Client: How does a binder grip a surface where nonpolar side chains and exposed backbone lie beside charged groups? That is the problem at this site on soluble lamin-associated protein of 75 kDa-like isoform X1, from Psyllidae.

The target sequence is: MKDGWKEVTDKDDTRVYESLLAQYSPSTELNECSFDMADPGDAVCLLWVQGEPAGFCTLKPKGCWIEELSEQYTMLTLDTIFVLPQYRQKGHVLSLLEELMRRQPGEDLGFSSPISSSMYAVLSRFLWSHPEYRTKLWEIQHGGGEGDRELIWYNMRRRNLIHTAGA

The starting nanobody, numbered sequentially like the target, is: QVQLQESGGGLVQPGGSLRLSCAASGSISTFWWVGWYRQPPGKQREWVATIVKAGVLYYADSVKGRFAISRDNAKNTVYLQMNDLKPEDTAVYYCNAFGLSENSWGQGTQVTVSS

Folding the sequences together gives this model.
Amino acid sequence: MKDGWKEVTDKDDTRVYESLLAQYSPSTELNECSFDMADPGDAVCLLWVQGEPAGFCTLKPKGCWIEELSEQYTMLTLDTIFVLPQYRQKGHVLSLLEELMRRQPGEDLGFSSPISSSMYAVLSRFLWSHPEYRTKLWEIQHGGGEGDRELIWYNMRRRNLIHTAGA
Amino acid sequence: QVQLQESGGGLVQPGGSLRLSCAASGSISTFWWVGWYRQPPGKQREWVATIVKAGVLYYADSVKGRFAISRDNAKNTVYLQMNDLKPEDTAVYYCNAFGLSENSWGQGTQVTVSS
Repeated sequence: MKDGWKEVTDKDDTRVYESLLAQYSPSTELNECSFDMADPGDAVCLLWVQGEPAGFCTLKPKGCWIEELSEQYTMLTLDTIFVLPQYRQKGHVLSLLEELMRRQPGEDLGFSSPISSSMYAVLSRFLWSHPEYRTKLWEIQHGGGEGDRELIWYNMRRRNLIHTAGA
Repeated sequence: QVQLQESGGGLVQPGGSLRLSCAASGSISTFWWVGWYRQPPGKQREWVATIVKAGVLYYADSVKGRFAISRDNAKNTVYLQMNDLKPEDTAVYYCNAFGLSENSWGQGTQVTVSS
């Protein structure tokens, strides 16, 4: 019985990923991004909860080429992530983040902009619990080169100051 | 834990060639990516080249056209063919295999490009 985040490895898993992607209609601009099919070089993972498919994510490797911009990803990047509503707020995304960072000690992790408000909430919890990663997690534009990346921890603090001042 | 061991480093003159090998103790075909990094003297480790599971190849700008990554899944070995070597290619070269459950690094092999 599959449980947790697992790499897509065969045609059955690929069909599950495609089914979730196809069921996920383009979202409203307020809450969610539309998702394109992963590129051939991307890693694709499925979230399984007691044998049921519950979500997916995609990762871009460092060096992954962006043809339109003639540039490359500067860091491992979580490009898309989607969890079905009934499985949200259960610690699944936190578990993924812990695993990714444990597997790459001392390395940066990028998150493709825009980051949803629900994902910011998860990242806030993660970075409060893991001070060691506050200088390692970046919101990125394009490939996340200099000028195209901001540390999520400090970005959240800036947003809070702006939001608080406006309230 | 898959163990990685690099070999093939050495001293070579500018313009020369070397072929690095990275032998794995187990299957490398299950990793998302396998690749090469290098650490020049006194500098941070930098990415060189990657081969992903599907066979797509990525290279750092500084080595494009001169280096070629390849793999042989039957031998659990990844190769880096380095041509037209320059003094700035001098570094310890590391093999890396990365996946969801494991990130493995080799011990490194020294490449020195000097006249």

Consultant: Every complex here is a computed model, and every binding outcome is a prediction drawn from those models, not a measurement.

Client: The first mutant combines G99K, L100I and N103Q in CDR3. Binder G99 grazes target R103, binder L100 rests on target W5 and K6, and binder N103 lies against R103, hydrogen-bonding to its backbone. What happens?

Consultant: It is predicted to improve binding greatly and becomes the best design so far. K99 meets target E7, and Q103 keeps the asparagine's contacts. I100 adds target E7, C45, E99 and L100, plus a backbone hydrogen bond to R103, while binder K53 gains one to target V8's backbone. The loop probably sits more snugly, but no single substitution can be credited.

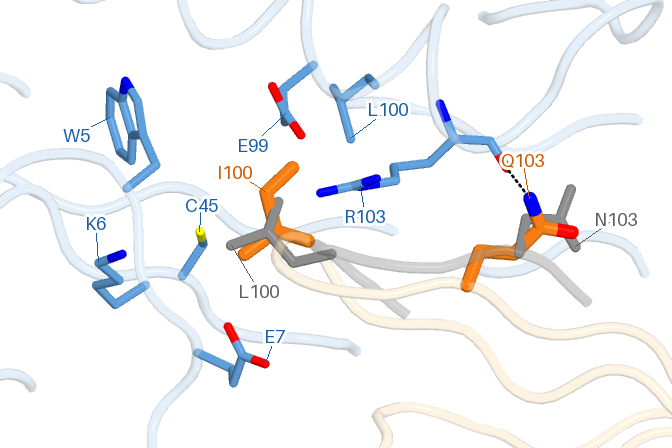
L100I and N103Q near target W5, C45 and R103, with old side chains gray, new ones orange and target residues blue. Here and below, any dashes link polar atoms that lie close in one sampled model; the discussion ignores those that don't recur across predictions.

Client: What about V52T in CDR2, where valine lies against target G41?

Consultant: It is expected to enhance affinity and is carried forward. Threonine keeps that contact, while binder W33 gains target L59, K60 and a hydrogen bond to G41's backbone. A similarly sized but more polar neighbor may help the tryptophan settle.

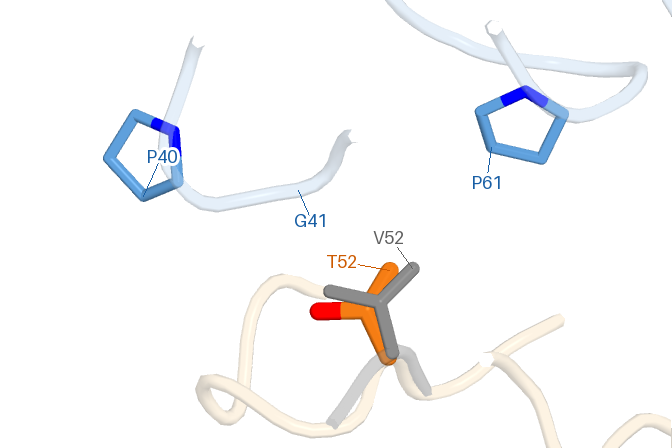
V52T beside target P40, G41 and P61.

Client: Next come W33L, I100L and S101A. W33 spans target G41, A43, L59 through P61 and L76. I100 occupies the target patch around W5 and C45, and S101 hydrogen-bonds to target E7 and R103.

Consultant: This mutant is predicted to impair binding severely, so it is dropped. No reliable binding arrangement emerges. Losing the broad indole ring or the serine hydroxyl could be responsible, but the effects are entangled.

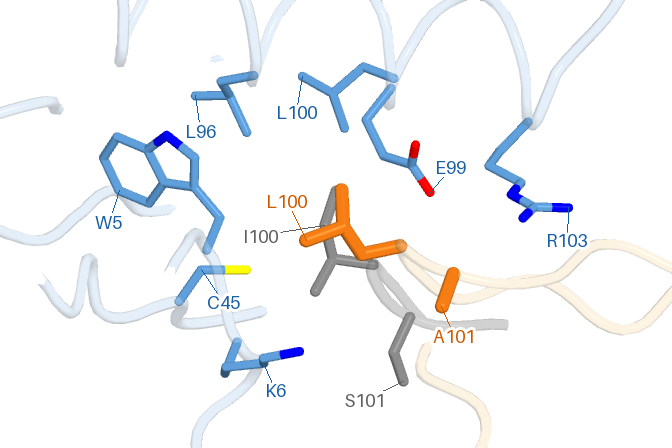
I100L and S101A near target W5, C45 and R103.

Client: And V56L, Y58R and S101E? V56 touches target P40 and G41, Y58 covers target P61, G63, C64 and W65, and S101 bonds to target E7 and R103.

Consultant: Together they are expected to hurt badly, and the binder's placement becomes uncertain. Glutamate might repel target E7, and arginine may replace the aromatic ring poorly, though neither is isolated here.

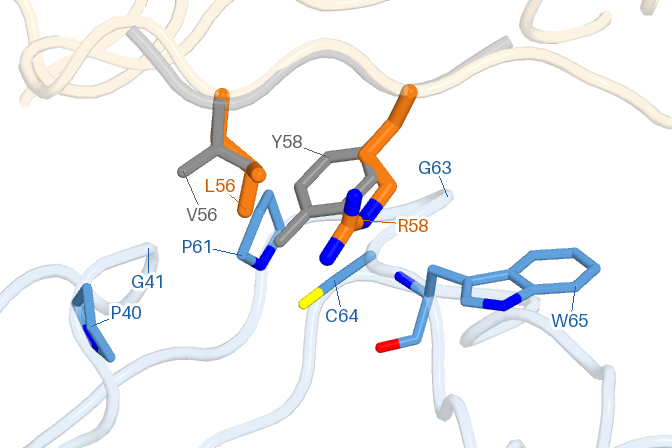
Y58R and V56L near target P40, G41, P61 and W65.

Client: Binder K53 hydrogen-bonds to the backbone of target V8. How does K53R fare?

Consultant: It is expected to reduce affinity, so lysine stays. Arginine keeps that bond and adds one to target T9's backbone, and both it and binder T30 touch T9. However, binder W33 loses its hold on target G41, L59 and K60, which may outweigh those gains and a new salt bridge between binder K99 and target E7.

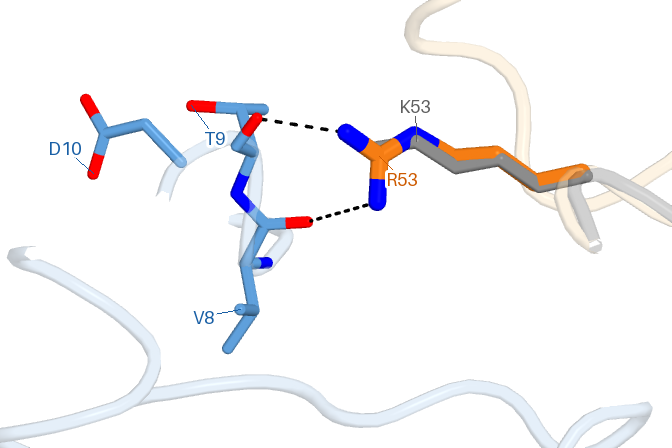
K53R beside target V8, T9 and D10.

Client: Consider W32H, T52Y and E102N. W32 lies across target E7, A43, C45 and L59, T52 meets target G41, and E102 only brushes target E7 and R103.

Consultant: The combination is predicted to impair binding greatly, leaving no trustworthy model of the contacts. Histidine offers less nonpolar surface, and tyrosine may crowd G41. Either could contribute.

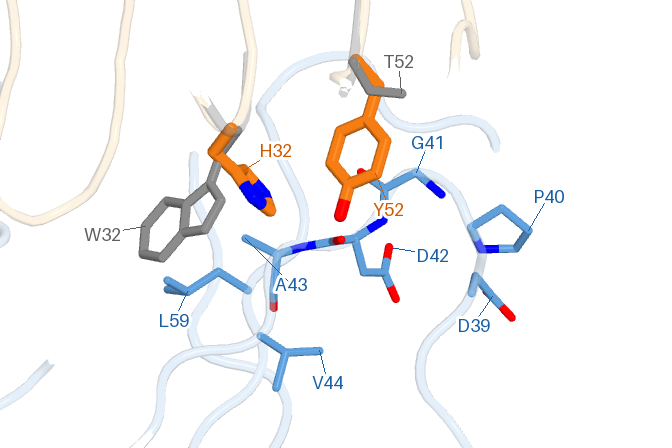
W32H and T52Y overlaid on the earlier design's pose, near target G41, A43 and L59.

Client: What if T52R alone replaces that threonine against target G41?

Consultant: That is expected to reduce affinity sharply, and the binder cannot be placed with confidence. A space that accepts valine and threonine is probably unsuited to a long, charged side chain.

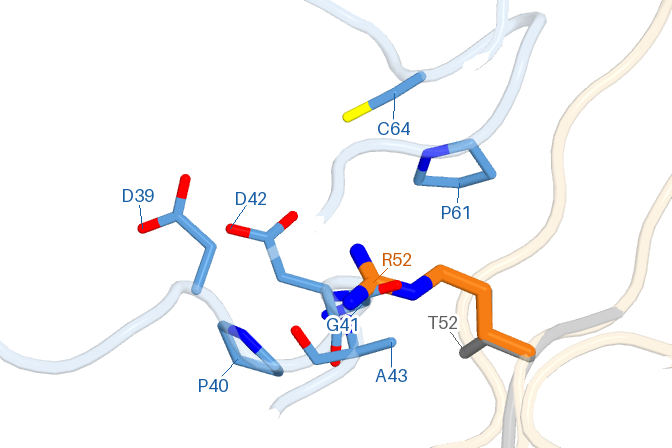
T52R overlaid on the earlier design's pose, near target G41, D42 and P61.

Client: Binder S101 bonds through its backbone to target E7 and R103, and through its hydroxyl to E7. What does S101G do?

Consultant: It is expected to hurt considerably. Glycine only skims target E99 and R103, binder I100 loses its backbone bond to E7, and binder Y58 loses target W65. Removing the hydroxyl and adding flexibility probably loosens the loop.

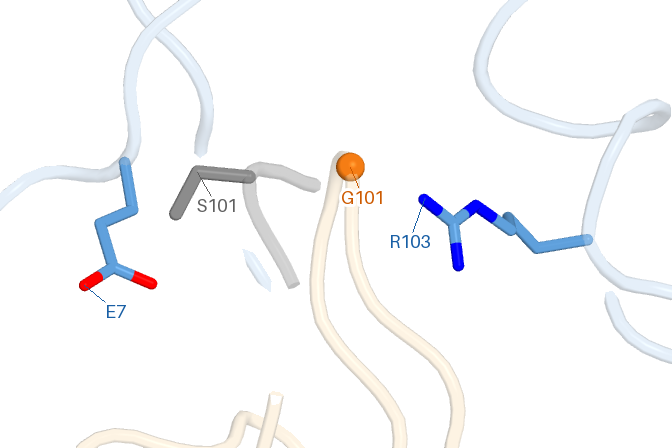
S101G beside target E7 and R103.

Client: How about Y58T, replacing the ring that covers target P61, G63, C64 and W65?

Consultant: It is predicted to impair binding markedly. Threonine reaches only G63, and binder W33 loses target G41, L59 and K60. The ring seems both to cover its own patch and to support the packing nearby.

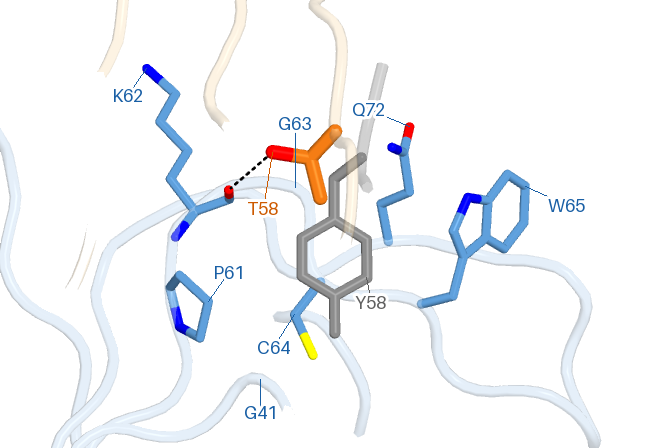
Y58T near target P61, G63, C64 and W65.

Client: Another mutant joins T52R, Y58F and S101T. The old residues meet target G41, the P61 and W65 patch, and E7 and R103, respectively.

Consultant: It is expected to reduce affinity greatly, with no dependable bound structure. T52R is similarly damaging alone and may suffice to explain this, so little can be inferred about phenylalanine at 58 or threonine at 101.

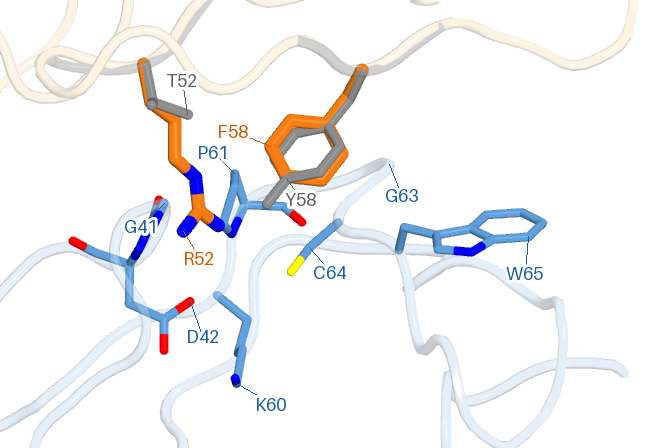
Y58F and T52R overlaid on the earlier design's pose, near target G41, P61 and W65.

Client: Binder I100 nestles among target W5, K6, E7, C45, E99 and L100. What follows from I100R?

Consultant: It is expected to hurt severely, and its contacts cannot be assigned reliably. Despite the nearby glutamates, this spot probably needs a hydrocarbon against the target's tryptophan, cysteine and leucine.

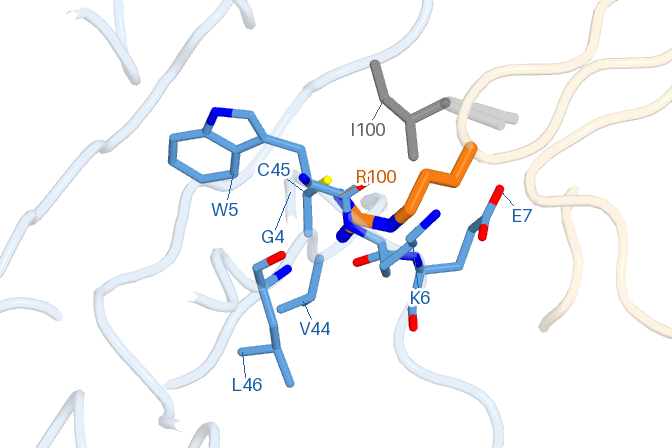
I100R overlaid on the earlier design's pose, near target W5, E7 and C45.

Client: Take W32R, Y58V and E102K. W32 covers the target's A43 and L59 patch, Y58 covers its P61 and W65 patch, and E102 hardly reaches its E7 and R103.

Consultant: These are predicted to impair binding heavily, and no convincing complex results. Removing both aromatic rings plausibly strips away much of the packing, though each substitution's share is unknown.

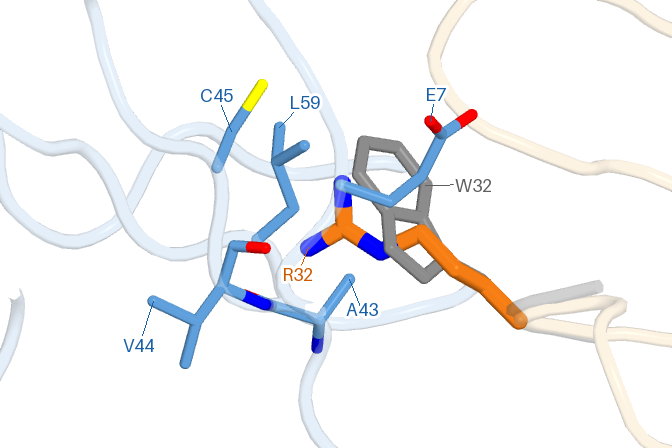
W32R overlaid on the earlier design's pose, near target E7, A43, C45 and L59.

Client: And Y58A alone, at the tyrosine spanning target P61 and G63 through W65?

Consultant: It is expected to reduce affinity steeply. Like threonine, alanine retains only G63, and binder W33 loses the same contacts, suggesting that small residues cannot span this patch. Binder K99 gains a salt bridge to target E7, as with S101G and Y58T, apparently without compensating.

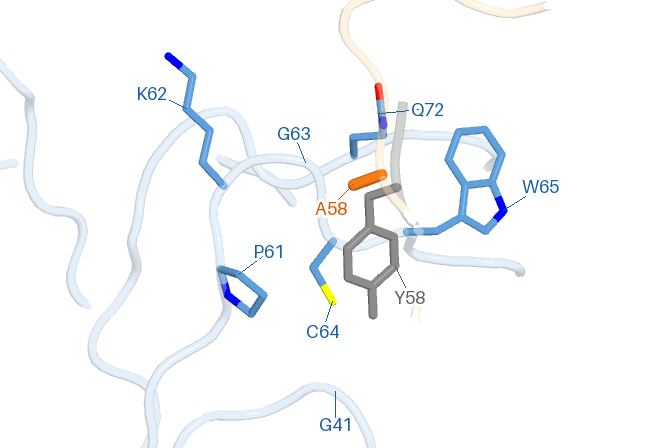
Y58A near target P61, G63, C64 and W65.

Client: What of I100N, where isoleucine contacts target W5, C45 and their neighbors?

Consultant: It is predicted to impair binding greatly, with the binding geometry left unresolved. Asparagine is not far from isoleucine in size, so its polarity is the likelier problem.

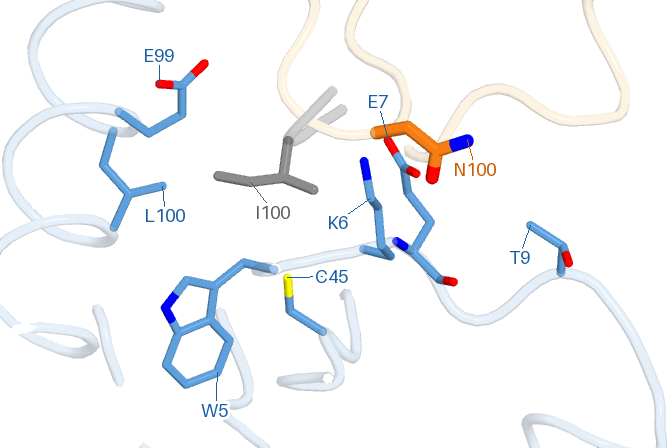
I100N overlaid on the earlier design's pose, near target W5, C45 and L100.

Client: Suppose I100N comes with W32V and Y59S. I100 and W32 both touch target E7 and C45, while Y59's backbone hydrogen-bonds to target Q72.

Consultant: This is expected to hurt badly and gives no credible placement. I100N could account for that alone, so the effects of the other substitutions remain unclear.

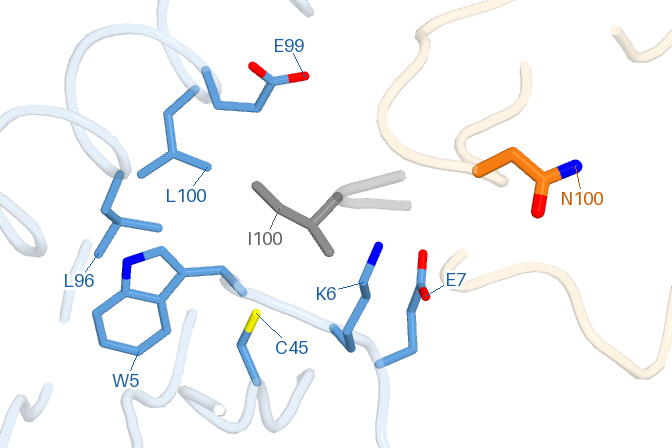
I100N overlaid on the earlier design's pose, near target W5, C45 and L96.

Client: How does I100L fare by itself? Isoleucine touches target W5, K6, E7, C45, E99 and L100, with backbone bonds to E7 and R103.

Consultant: It is predicted to improve binding and becomes the best design so far. Leucine keeps those interactions except the K6 contact. Its branching may fit better, but the contacts do not explain the gain. Since this restores the starting residue, the first mutant's advantage probably comes from G99K, N103Q or both.

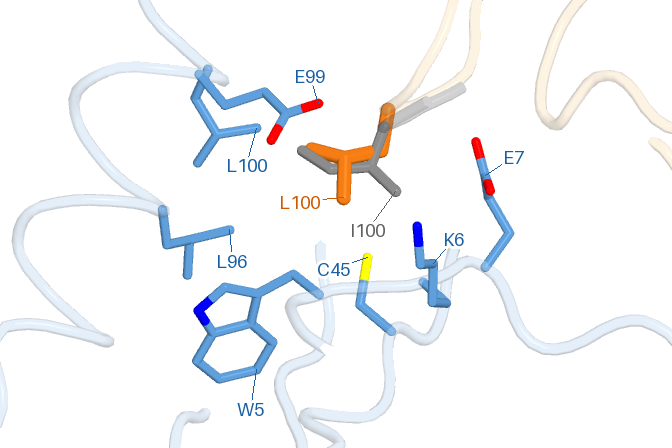
I100L among target W5, E7, C45, E99 and L100.

Client: Which design is best overall?

Consultant: The one carrying V52T, G99K and N103Q, which together are expected to enhance affinity greatly over the start, with a confidently modeled interface.

Its sequence is: QVQLQESGGGLVQPGGSLRLSCAASGSISTFWWVGWYRQPPGKQREWVATITKAGVLYYADSVKGRFAISRDNAKNTVYLQMNDLKPEDTAVYYCNAFKLSEQSWGQGTQVTVSS

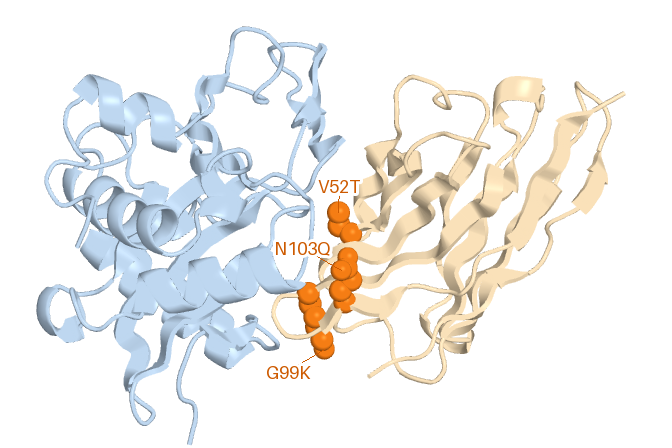
The whole final complex, with the target pale blue, the binder pale orange and the side chains from V52T, G99K and N103Q as orange spheres.

Client: So what does this target want from a binder?

Consultant: The predictions favor broad aromatic coverage: binder W32 over target A43, C45 and L59, binder W33 over target L59 through P61, and binder Y58 across target P61 and G63 through W65. Single substitutions support this at 58, while the tryptophans' case rests on contacts and combined mutants.

They also favor compact threonine at binder position 52, lysine over arginine at 53, and a branched hydrocarbon at 100, preferably leucine. Binder K99, S101 and Q103 engage target E7 and R103, with hydrogen bonds from the serine, the glutamine and the loop's backbone.

They argue against arginine at 52, small residues at 58, polar or charged residues at 100, and glycine at 101. An added salt bridge appears to be a poor trade for disturbed aromatic packing.